Student: How does a binder grip a surface where small nonpolar patches lie among acidic side chains and exposed backbone? The target is the DNA translocase FtsK from Marinobacter nauticus.

Target sequence: MASGPDTSAGMPGHGEGEGADPLYFEAVQLVTESRRASISRIQRVFKIGYTRASHLMDELEVNGVVSPADHNGVREVLAPKRAEVTA

Starting nanobody: QVQLQESGGGLVQPGGSLRLSCAASGSLSSFNYLGWYRQPPGKQREWVATITSEGKTYYADSVKGRFAISRDNAKNTVYLQMNDLKPEDTAVYYCNAGNYYEPSWGQGTQVTVSS

Computed backbone of the complex, before any changes:
């Protein structure tokens, strides 16, 4: 999990937010279509480590795609089906 | 993005109450998720409470029964009623609004519960 861009004096994650992960919209699609909010599934589908997948899950939460985790770590998918997710 | 502005923070004695407000610059009906988070001194940001567009509420175990989240769509405002405050509730409280794609965050309001 120590990989990151390293091409110049520029900053990793260039932009305004430290949580701007390029996989975010794909994670939204994965979760809303599968109706499963699982860090392990995010890890497997995107082939990423736990820390990055956990961060993606946090972003899904603050954007309203999934609920916060309950005491058992379980989350609900809050965003409706793709046809109803129109901004 | 919508702009969010928290208010209602302050200094309060243990056992006291505060009501936080989060005013939105746009219609709250366009947001599917409204929430409160807090960052205690020297700790990571932690989730506090959530209200969905359908009105379902969720609470962290540490605040359940003491805090109540609500929203007033006519005033474009989200509220967090905090009762029976404890020193461990001391934190900067942030509201957020989610539209599935990019969250909007307020600048935060300090709540201090002095023992």
């Amino acid at each position: 999990m120590a990989s990151g861009p390293d091409t110049s004096a520029g900053m990793p994650g260039h932009g305004e937010g430290e949580g701007a992960d390029p996989l975010y919209f794909e994670a939204v699609q994965l979760v809303t279509e599968s109706r499963r909010a699982s860090i392990s599934r995010i890890q497997r589908v995107f082939k990423i480590g736990y820390t990055r997948a956990s961060h993606l899950m946090d972003e899904l939460e603050v954007n309203g795609v999934v609920s916060p985790a309950d005491h058992n770590g379980v989350r609900e998918v809050l965003a409706p089906k793709r046809a109803e997710v129109t901004a | 993005q919508v702009q969010l502005q928290e208010s209602g923070g302050g200094l309060v004695q243990p056992g006291g109450s505060l009501r936080l407000s989060c005013a939105a610059s746009g219609s709250l009906s366009s947001f599917n998720y409204l929430g409160w988070y807090r960052q205690p001194p020297g700790k990571q940001r932690e989730w506090v409470a959530t209200i969905t567009s359908e009105g379902k509420t969720y609470y962290a175990d540490s605040v359940k029964g003491r805090f109540a989240i609500s929203r007033d769509n006519a005033k474009n405002t989200v509220y967090l009623q905090m009762n029976d405050l404890k020193p461990e509730d001391t934190a900067v409280y942030y509201c957020n609004a989610g539209n599935y794609y990019e969250p909007s965050w307020g600048q935060g309001t300090q709540v201090t519960v002095s023992s």

Tutor: It has to cover the nonpolar groups without stranding polar ones. All structures and outcomes here come from computation rather than experiment. Numbering runs sequentially along each chain, not by an antibody scheme. Every change is in the binder, and each mutant is built from, and compared with, the best design so far.

Student: How do Tyr100 to Phe and Pro103 to Thr, both in CDR3, affect binding?

Tutor: They are predicted to erode it. Tyr100 lies against the target's Gly64, Val65, Ala79 and Pro80, and Pro103 against its Val62 and Asn63. The mutant has no reliable pose, so whether the lost hydroxyl or the lost proline rigidity matters is unclear.

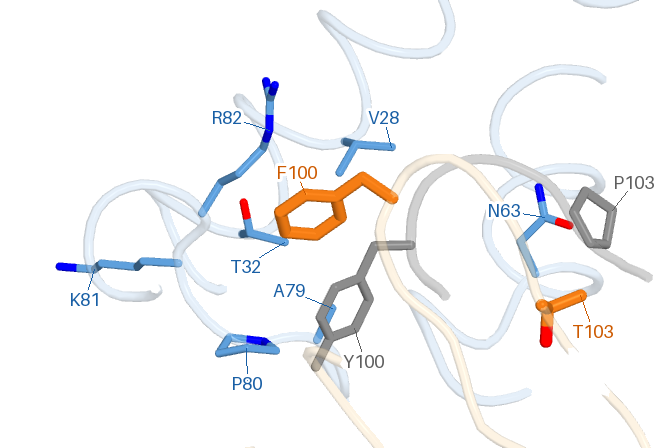
Tyr100 to Phe and Pro103 to Thr near target Asn63, Ala79 and Pro80, with old side chains gray, new ones orange and target residues blue. In every panel, a dashed line is a polar contact in that particular model; the discussion ignores those that don't recur across predictions.

Student: Tyr58 to Arg with Tyr100 to Gly would impair recognition. True?

Tutor: True, as modelled. Tyr58, in CDR2, hydrogen-bonds to target Glu76 and touches target Ser67 and Leu78. Arginine could in principle pair with that glutamate, but no dependable pose emerges. Removing two aromatic rings may cost too much packing.

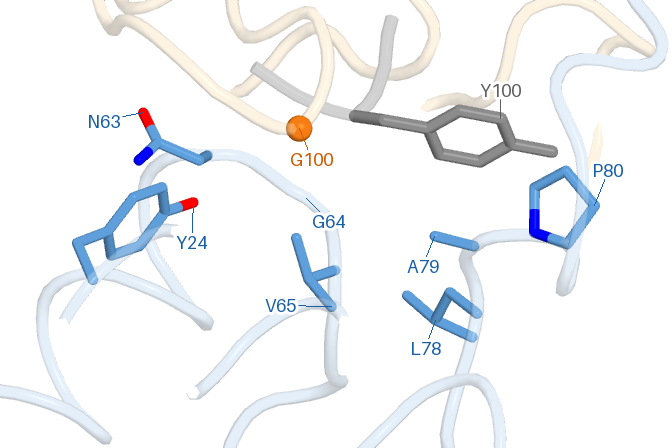
Tyr100 to Gly, with target Tyr24, Asn63, Val65 and Pro80.

Student: Is binding better after Tyr33 to Ala and Pro103 to Ala?

Tutor: Better, the prediction says, and both carry forward. In CDR1, Tyr33 rests on target Asn63, Gly64 and Leu78, while alanine only grazes the latter two. Ala103 still meets target Val62, and its backbone bonds to target Asn63, though binder Glu102 loses such a bond. Less bulk at 33 may help, as may the backbone NH that proline lacks.

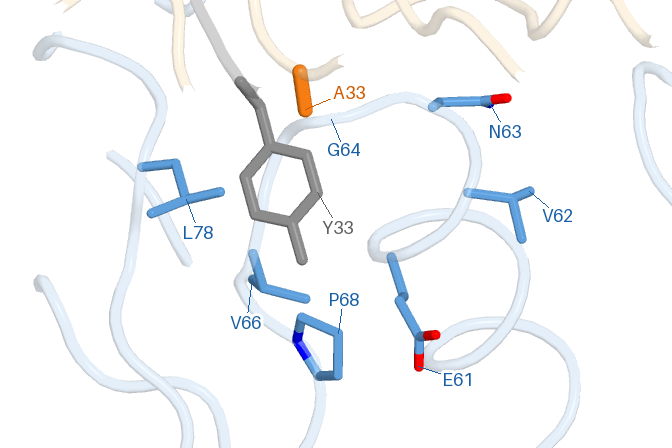
Tyr33 to Ala, with target Asn63, Gly64 and Leu78.

Student: Where does Ala33 to Gln with Tyr101 to Glu rank?

Tutor: Far below the best design so far in predicted binding. Tyr101, in CDR3, leans on target Phe25, and the mutant cannot be placed with confidence. A carboxylate is probably a poor partner for that ring, and glutamine may crowd position 33.

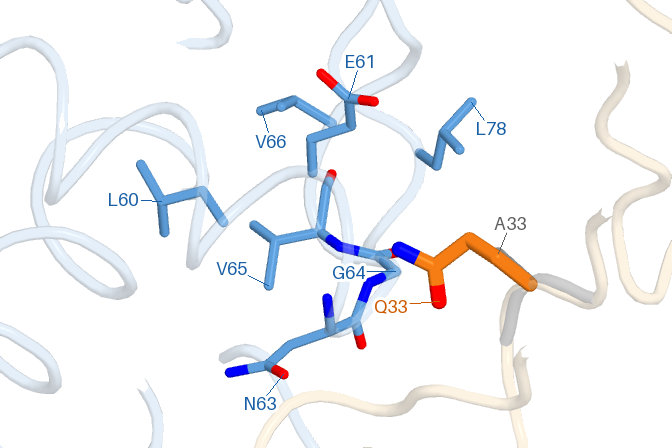
Ala33 to Gln, laid onto the earlier pose, near target Asn63, Gly64 and Leu78.

Student: Suppose CDR2 takes Thr52 to Asn and Tyr58 to Phe. What happens?

Tutor: Computed binding stays about put, so neither is kept. Position 52 trades packing against target Leu78 for a hydrogen bond to its backbone and contact with target Pro80. Phe58 cannot hydrogen-bond to target Glu76, and as the pose shifts, binder Tyr37 loses its bond to target Glu61. Gains and losses may cancel.

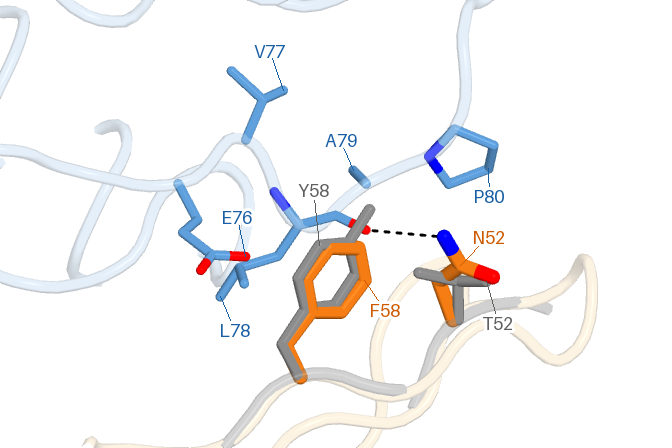
Thr52 to Asn and Tyr58 to Phe, the old binder laid onto the new pose, near target Glu76, Leu78 and Pro80.

Student: If Tyr100 to Asn and Glu102 to Ser were the only differences, would binding stay the same?

Tutor: No, it is expected to increase, and both are kept. Asn100 preserves the backbone bonds to target Tyr24 and Asn63 and contact with its Val65, but gives up its Ala79, Pro80 and Val85. Position 102 only brushes target Asn63 either way. These contacts don't explain the gain, though shedding negative charge near an acidic target might.

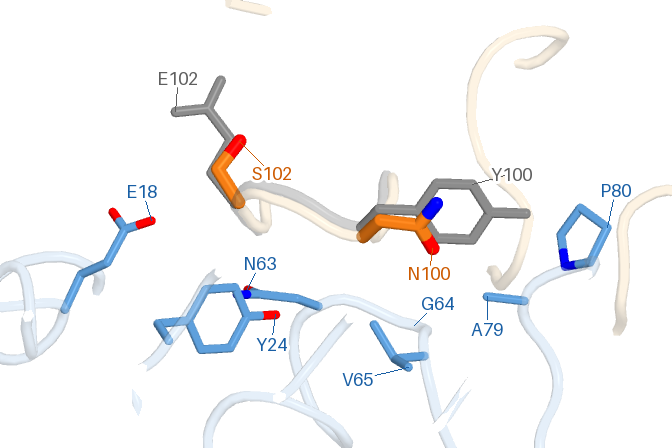
Tyr100 to Asn and Glu102 to Ser, with target Tyr24, Asn63 and Val65.

Student: Briefly, what do Ala33 to Thr, Tyr58 to Phe and Ala103 to Ile do?

Tutor: They boost predicted binding, and all three stay. In a shifted pose, Thr33 reaches target Ala79, Phe58 drops the hydrogen bond to target Glu76 but picks up Leu78, and Ile103 rests against target Asn63 instead of bonding to it. Binder Trp47 gains target Ser67 and Leu78, while binder Lys56 loses its salt bridge to target Glu76. Added packing seems to outweigh the polar losses.

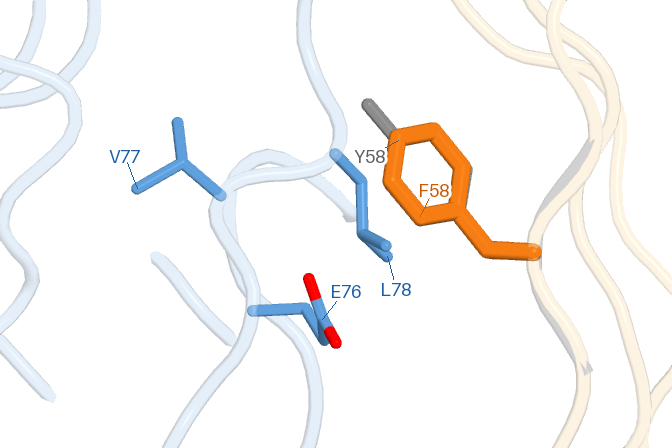
Tyr58 to Phe, the old binder laid onto the new pose, with target Glu76, Val77 and Leu78.

Student: Would it be true that Thr50 to Ile with Asn100 to His impairs recognition?

Tutor: Yes, severely, by prediction. Thr50, in CDR2, touches target Leu78, and Asn100 now nestles against target Val28 and Val65. Both replacements are larger and may not fit, but there is no trustworthy pose to show it.

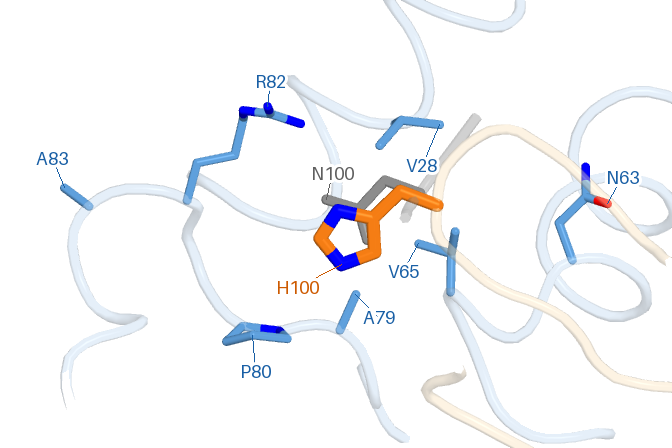
Asn100 to His, with target Val28, Val65 and Ala79.

Student: Is binding better after Thr33 to Ser and Phe58 to Tyr, or not?

Tutor: Not better; it is modelled as far worse. A methyl disappears beside target Ala79, and a hydroxyl returns near target Glu76 and Leu78. No settled pose results, which suggests that this arrangement depends on fine details of packing.

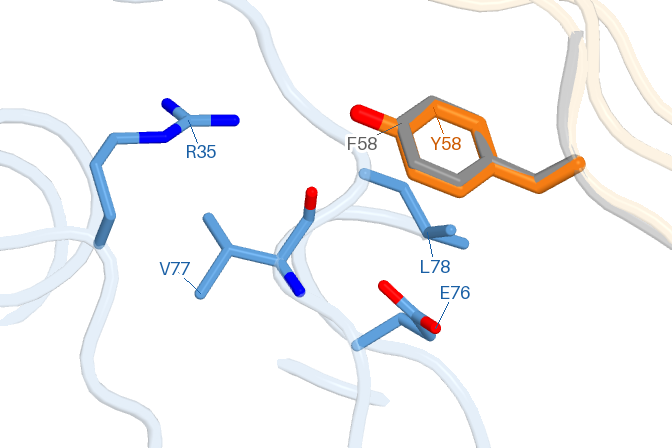
Phe58 to Tyr, laid onto the earlier pose, with target Glu76 and Leu78.

Student: How should Thr33 to Ser with Asn100 to Gly be ranked?

Tutor: Far lower in computed binding. Ser33 loses target Ala79, and Gly100 makes backbone hydrogen bonds but has no side chain for target Val28 and Val65. The pose shifts, and binder Trp47 leaves target Ser67 and Leu78. Backbone bonds apparently cannot replace that packing.

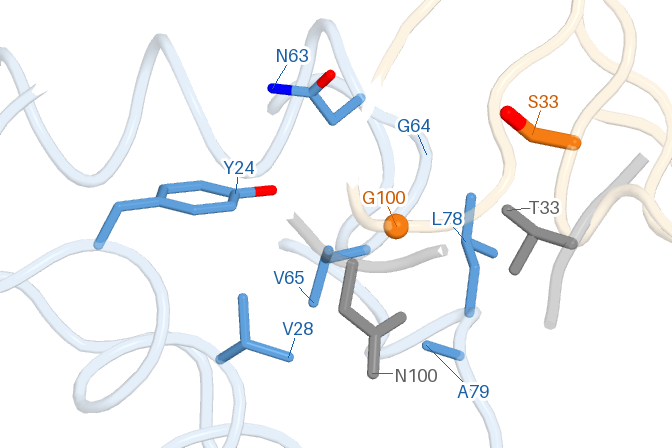
Asn100 to Gly and Thr33 to Ser, with target Val28, Val65 and Ala79.

Student: Say Asn32 to Gly, Asn100 to Val and Tyr101 to Leu go in. What happens?

Tutor: Predicted binding falls sharply. Asn32, in CDR1, meets target Pro80 and Ala83, while Tyr101 spans target Tyr24, Phe25 and Val28. The mutant's placement is uncertain. Leucine may cover that aromatic patch less well, though any of the changes could be responsible.

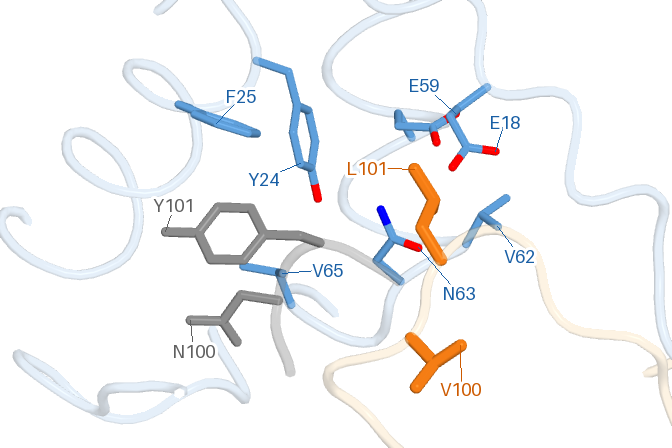
Tyr101 to Leu and Asn100 to Val, laid onto the earlier pose, near target Tyr24, Phe25 and Val65.

Student: With only Asn32 to Tyr, Tyr101 to Thr and Ile103 to Ser, would binding hold steady?

Tutor: No, a large drop is expected. The binder sits differently: positions 32 and 101 have no lasting target contact, and 103 moves from target Asn63 to Pro80. Shrinking two large CDR3 side chains plausibly unmoors that loop.

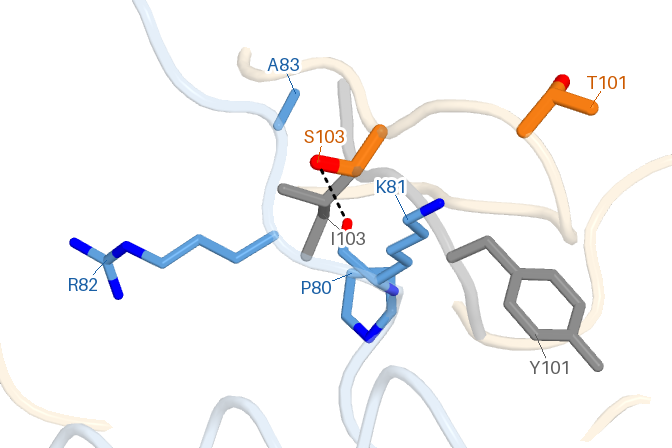
Tyr101 to Thr and Ile103 to Ser, the old binder laid onto the new pose, near target Pro80, Lys81 and Arg82.

Student: What is the effect of Ser53 to Tyr, Asn100 to Met and Tyr101 to Trp?

Tutor: They greatly erode modelled binding. As the pose shifts, Tyr53 in CDR2 presses on target Pro80, which binder Glu54 releases, and Met100 adds target Ala79. Trp101 keeps target Phe25 but loses its neighbours Tyr24 and Val28. The extra bulk may lever CDR3 off that patch.

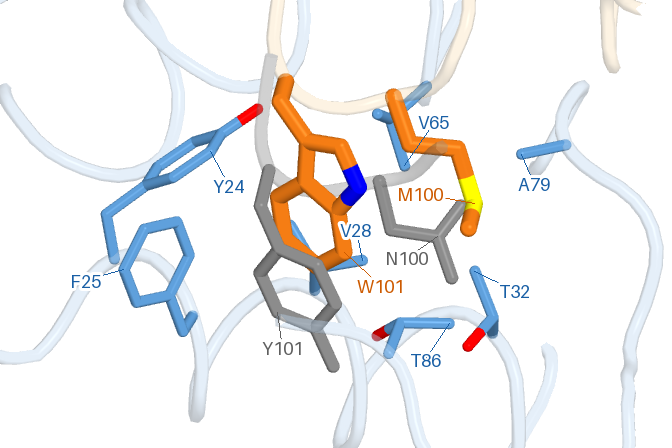
Asn100 to Met and Tyr101 to Trp, with target Tyr24, Phe25 and Val28.

Student: Thr33 to Ala with Asn100 to Tyr would weaken recognition. Is that so?

Tutor: Yes, greatly, in the prediction. No convincing pose replaces the one where Thr33 meets target Ala79 and Asn100 meets target Val28 and Val65. Both restored residues belong to an earlier best design, so their value probably depends on their surroundings.

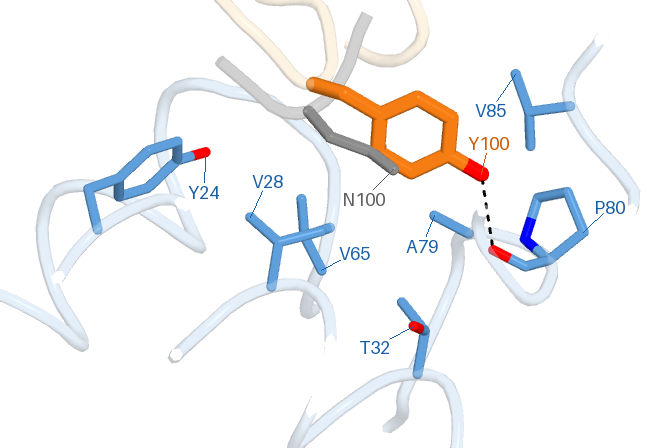
Asn100 to Tyr, with target Tyr24, Val28 and Val65.

Student: Does binding improve with Asn32 to Glu and Phe58 to Tyr?

Tutor: No, it is computed to be much worse. A charge arrives at the position facing target Pro80, and a hydroxyl on the ring covering target Leu78. Both can be costly to bury, but without a credible pose that remains a guess.

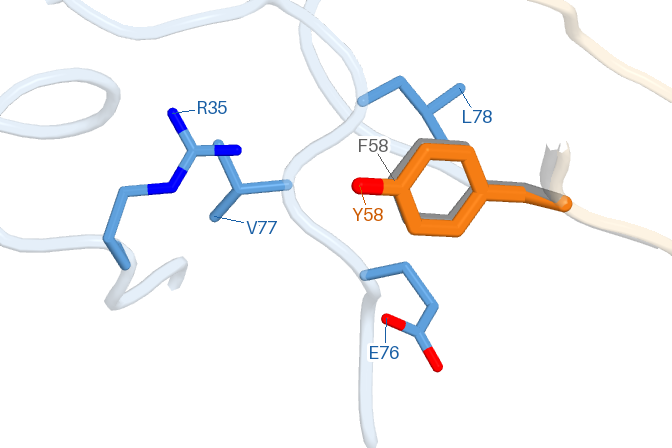
Phe58 to Tyr, laid onto the earlier pose, near target Arg35, Glu76 and Leu78.

Student: Where would Thr33 to Asn with Phe58 to Arg stand?

Tutor: Far below the best design so far, as predicted. Thr33 and Phe58 offer nonpolar surface to target Ala79 and Leu78, and more polar replacements probably suit these less well. The mutant finds no clear pose, despite target Glu76 as a possible partner for arginine.

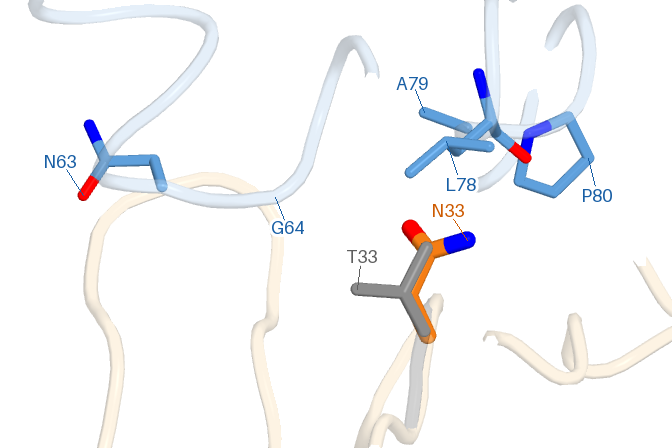
Thr33 to Asn, laid onto the earlier pose, with target Gly64, Leu78 and Ala79.

Student: What happens if Thr33 to His and Thr52 to Leu are introduced?

Tutor: Expected binding decreases steeply. The threonines sit against target Ala79 and Pro80, respectively. Larger side chains may hold that loop away, although the mutant's pose is too uncertain to tell.

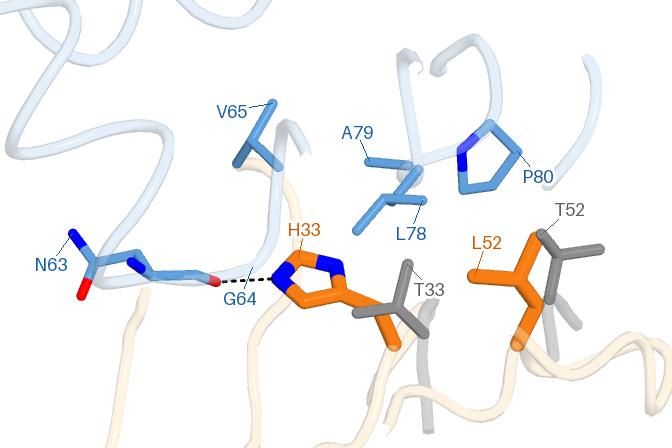
Thr33 to His and Thr52 to Leu, with target Leu78, Ala79 and Pro80.

Student: Would binding be unchanged by Thr33 to Val, Asn100 to Tyr and Ser102 to Glu?

Tutor: No, it is predicted to fall a long way. Val33 keeps target Ala79 and adds Gly64, and Tyr100 reaches target Ala79, Pro80 and Arg82 while leaving Val65. But the pose shifts, and binder Tyr101 loses target Tyr24 and Val28. Glu102 merely skims target Asn63 while restoring negative charge. The new contacts seemingly fail to repay those costs.

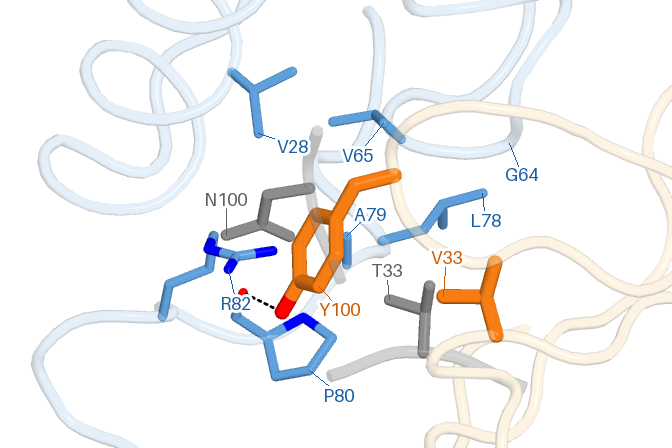
Asn100 to Tyr and Thr33 to Val, with target Val28, Ala79, Pro80 and Arg82.

Student: How do Asn32 to Tyr and Thr52 to Asn alter binding?

Tutor: They boost it in the model, and both are kept. Tyr32 holds target Pro80 while giving up Ala83. Asn52 exchanges contact with that proline for a hydrogen bond to the backbone of target Leu78, which binder Thr33 now also touches. A ring against proline and an amide against exposed backbone are both plausible contributors.

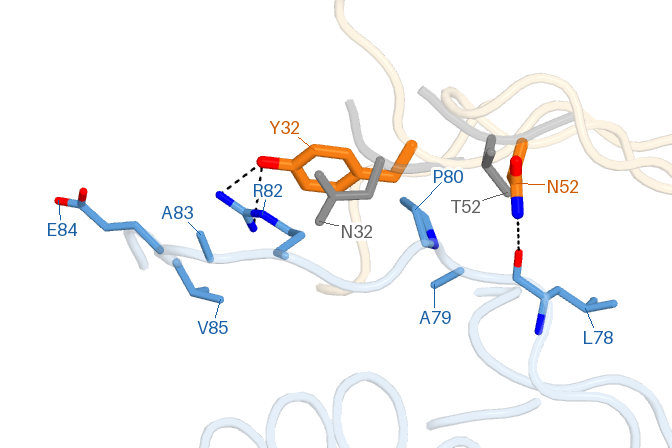
Asn32 to Tyr and Thr52 to Asn, with target Leu78, Ala79 and Pro80.

Student: Which design is best overall?

Tutor: That one, with a confidently modelled interface and far better predicted binding than the start. It carries Asn32 to Tyr, Tyr33 to Thr, Thr52 to Asn, Tyr58 to Phe, Tyr100 to Asn, Glu102 to Ser and Pro103 to Ile.

Final sequence: QVQLQESGGGLVQPGGSLRLSCAASGSLSSFYTLGWYRQPPGKQREWVATINSEGKTFYADSVKGRFAISRDNAKNTVYLQMNDLKPEDTAVYYCNAGNNYSISWGQGTQVTVSS

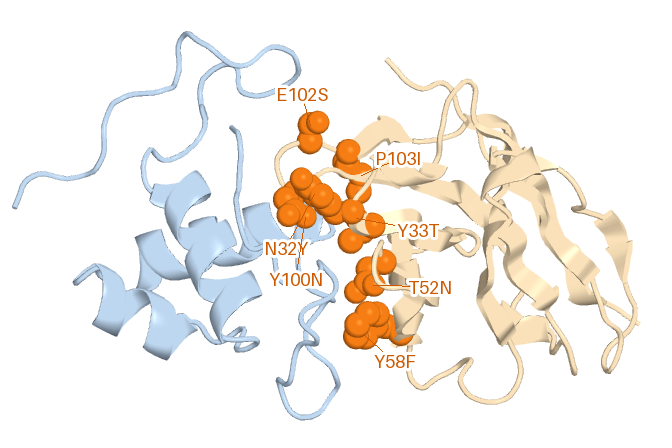
The final complex, target pale blue and binder pale orange, with side chains that differ from the start as orange spheres.

Student: So what does this target want from a binder?

Tutor: The changes come in groups, so individual preferences are inferences, but the predictions favor covering two patches. Around the target's Leu78, Ala79 and Pro80, they favor a binder with rings at Tyr32, Trp47 and Phe58, compact threonines at 33 and 50, and Asn52 bonding to backbone. At the target's Tyr24, Phe25 and Val28, they favor binder Tyr101 beside a modest Asn100, followed by an uncharged Ser102 and by Ile103 against target Asn63.

Once that fit is in place, the predictions go against mutants that enlarge or trim 33 or 100, make 58 more polar, replace Tyr101 or add glutamate at the interface. Above all, they favor keeping both patches covered over reaching for extra contacts.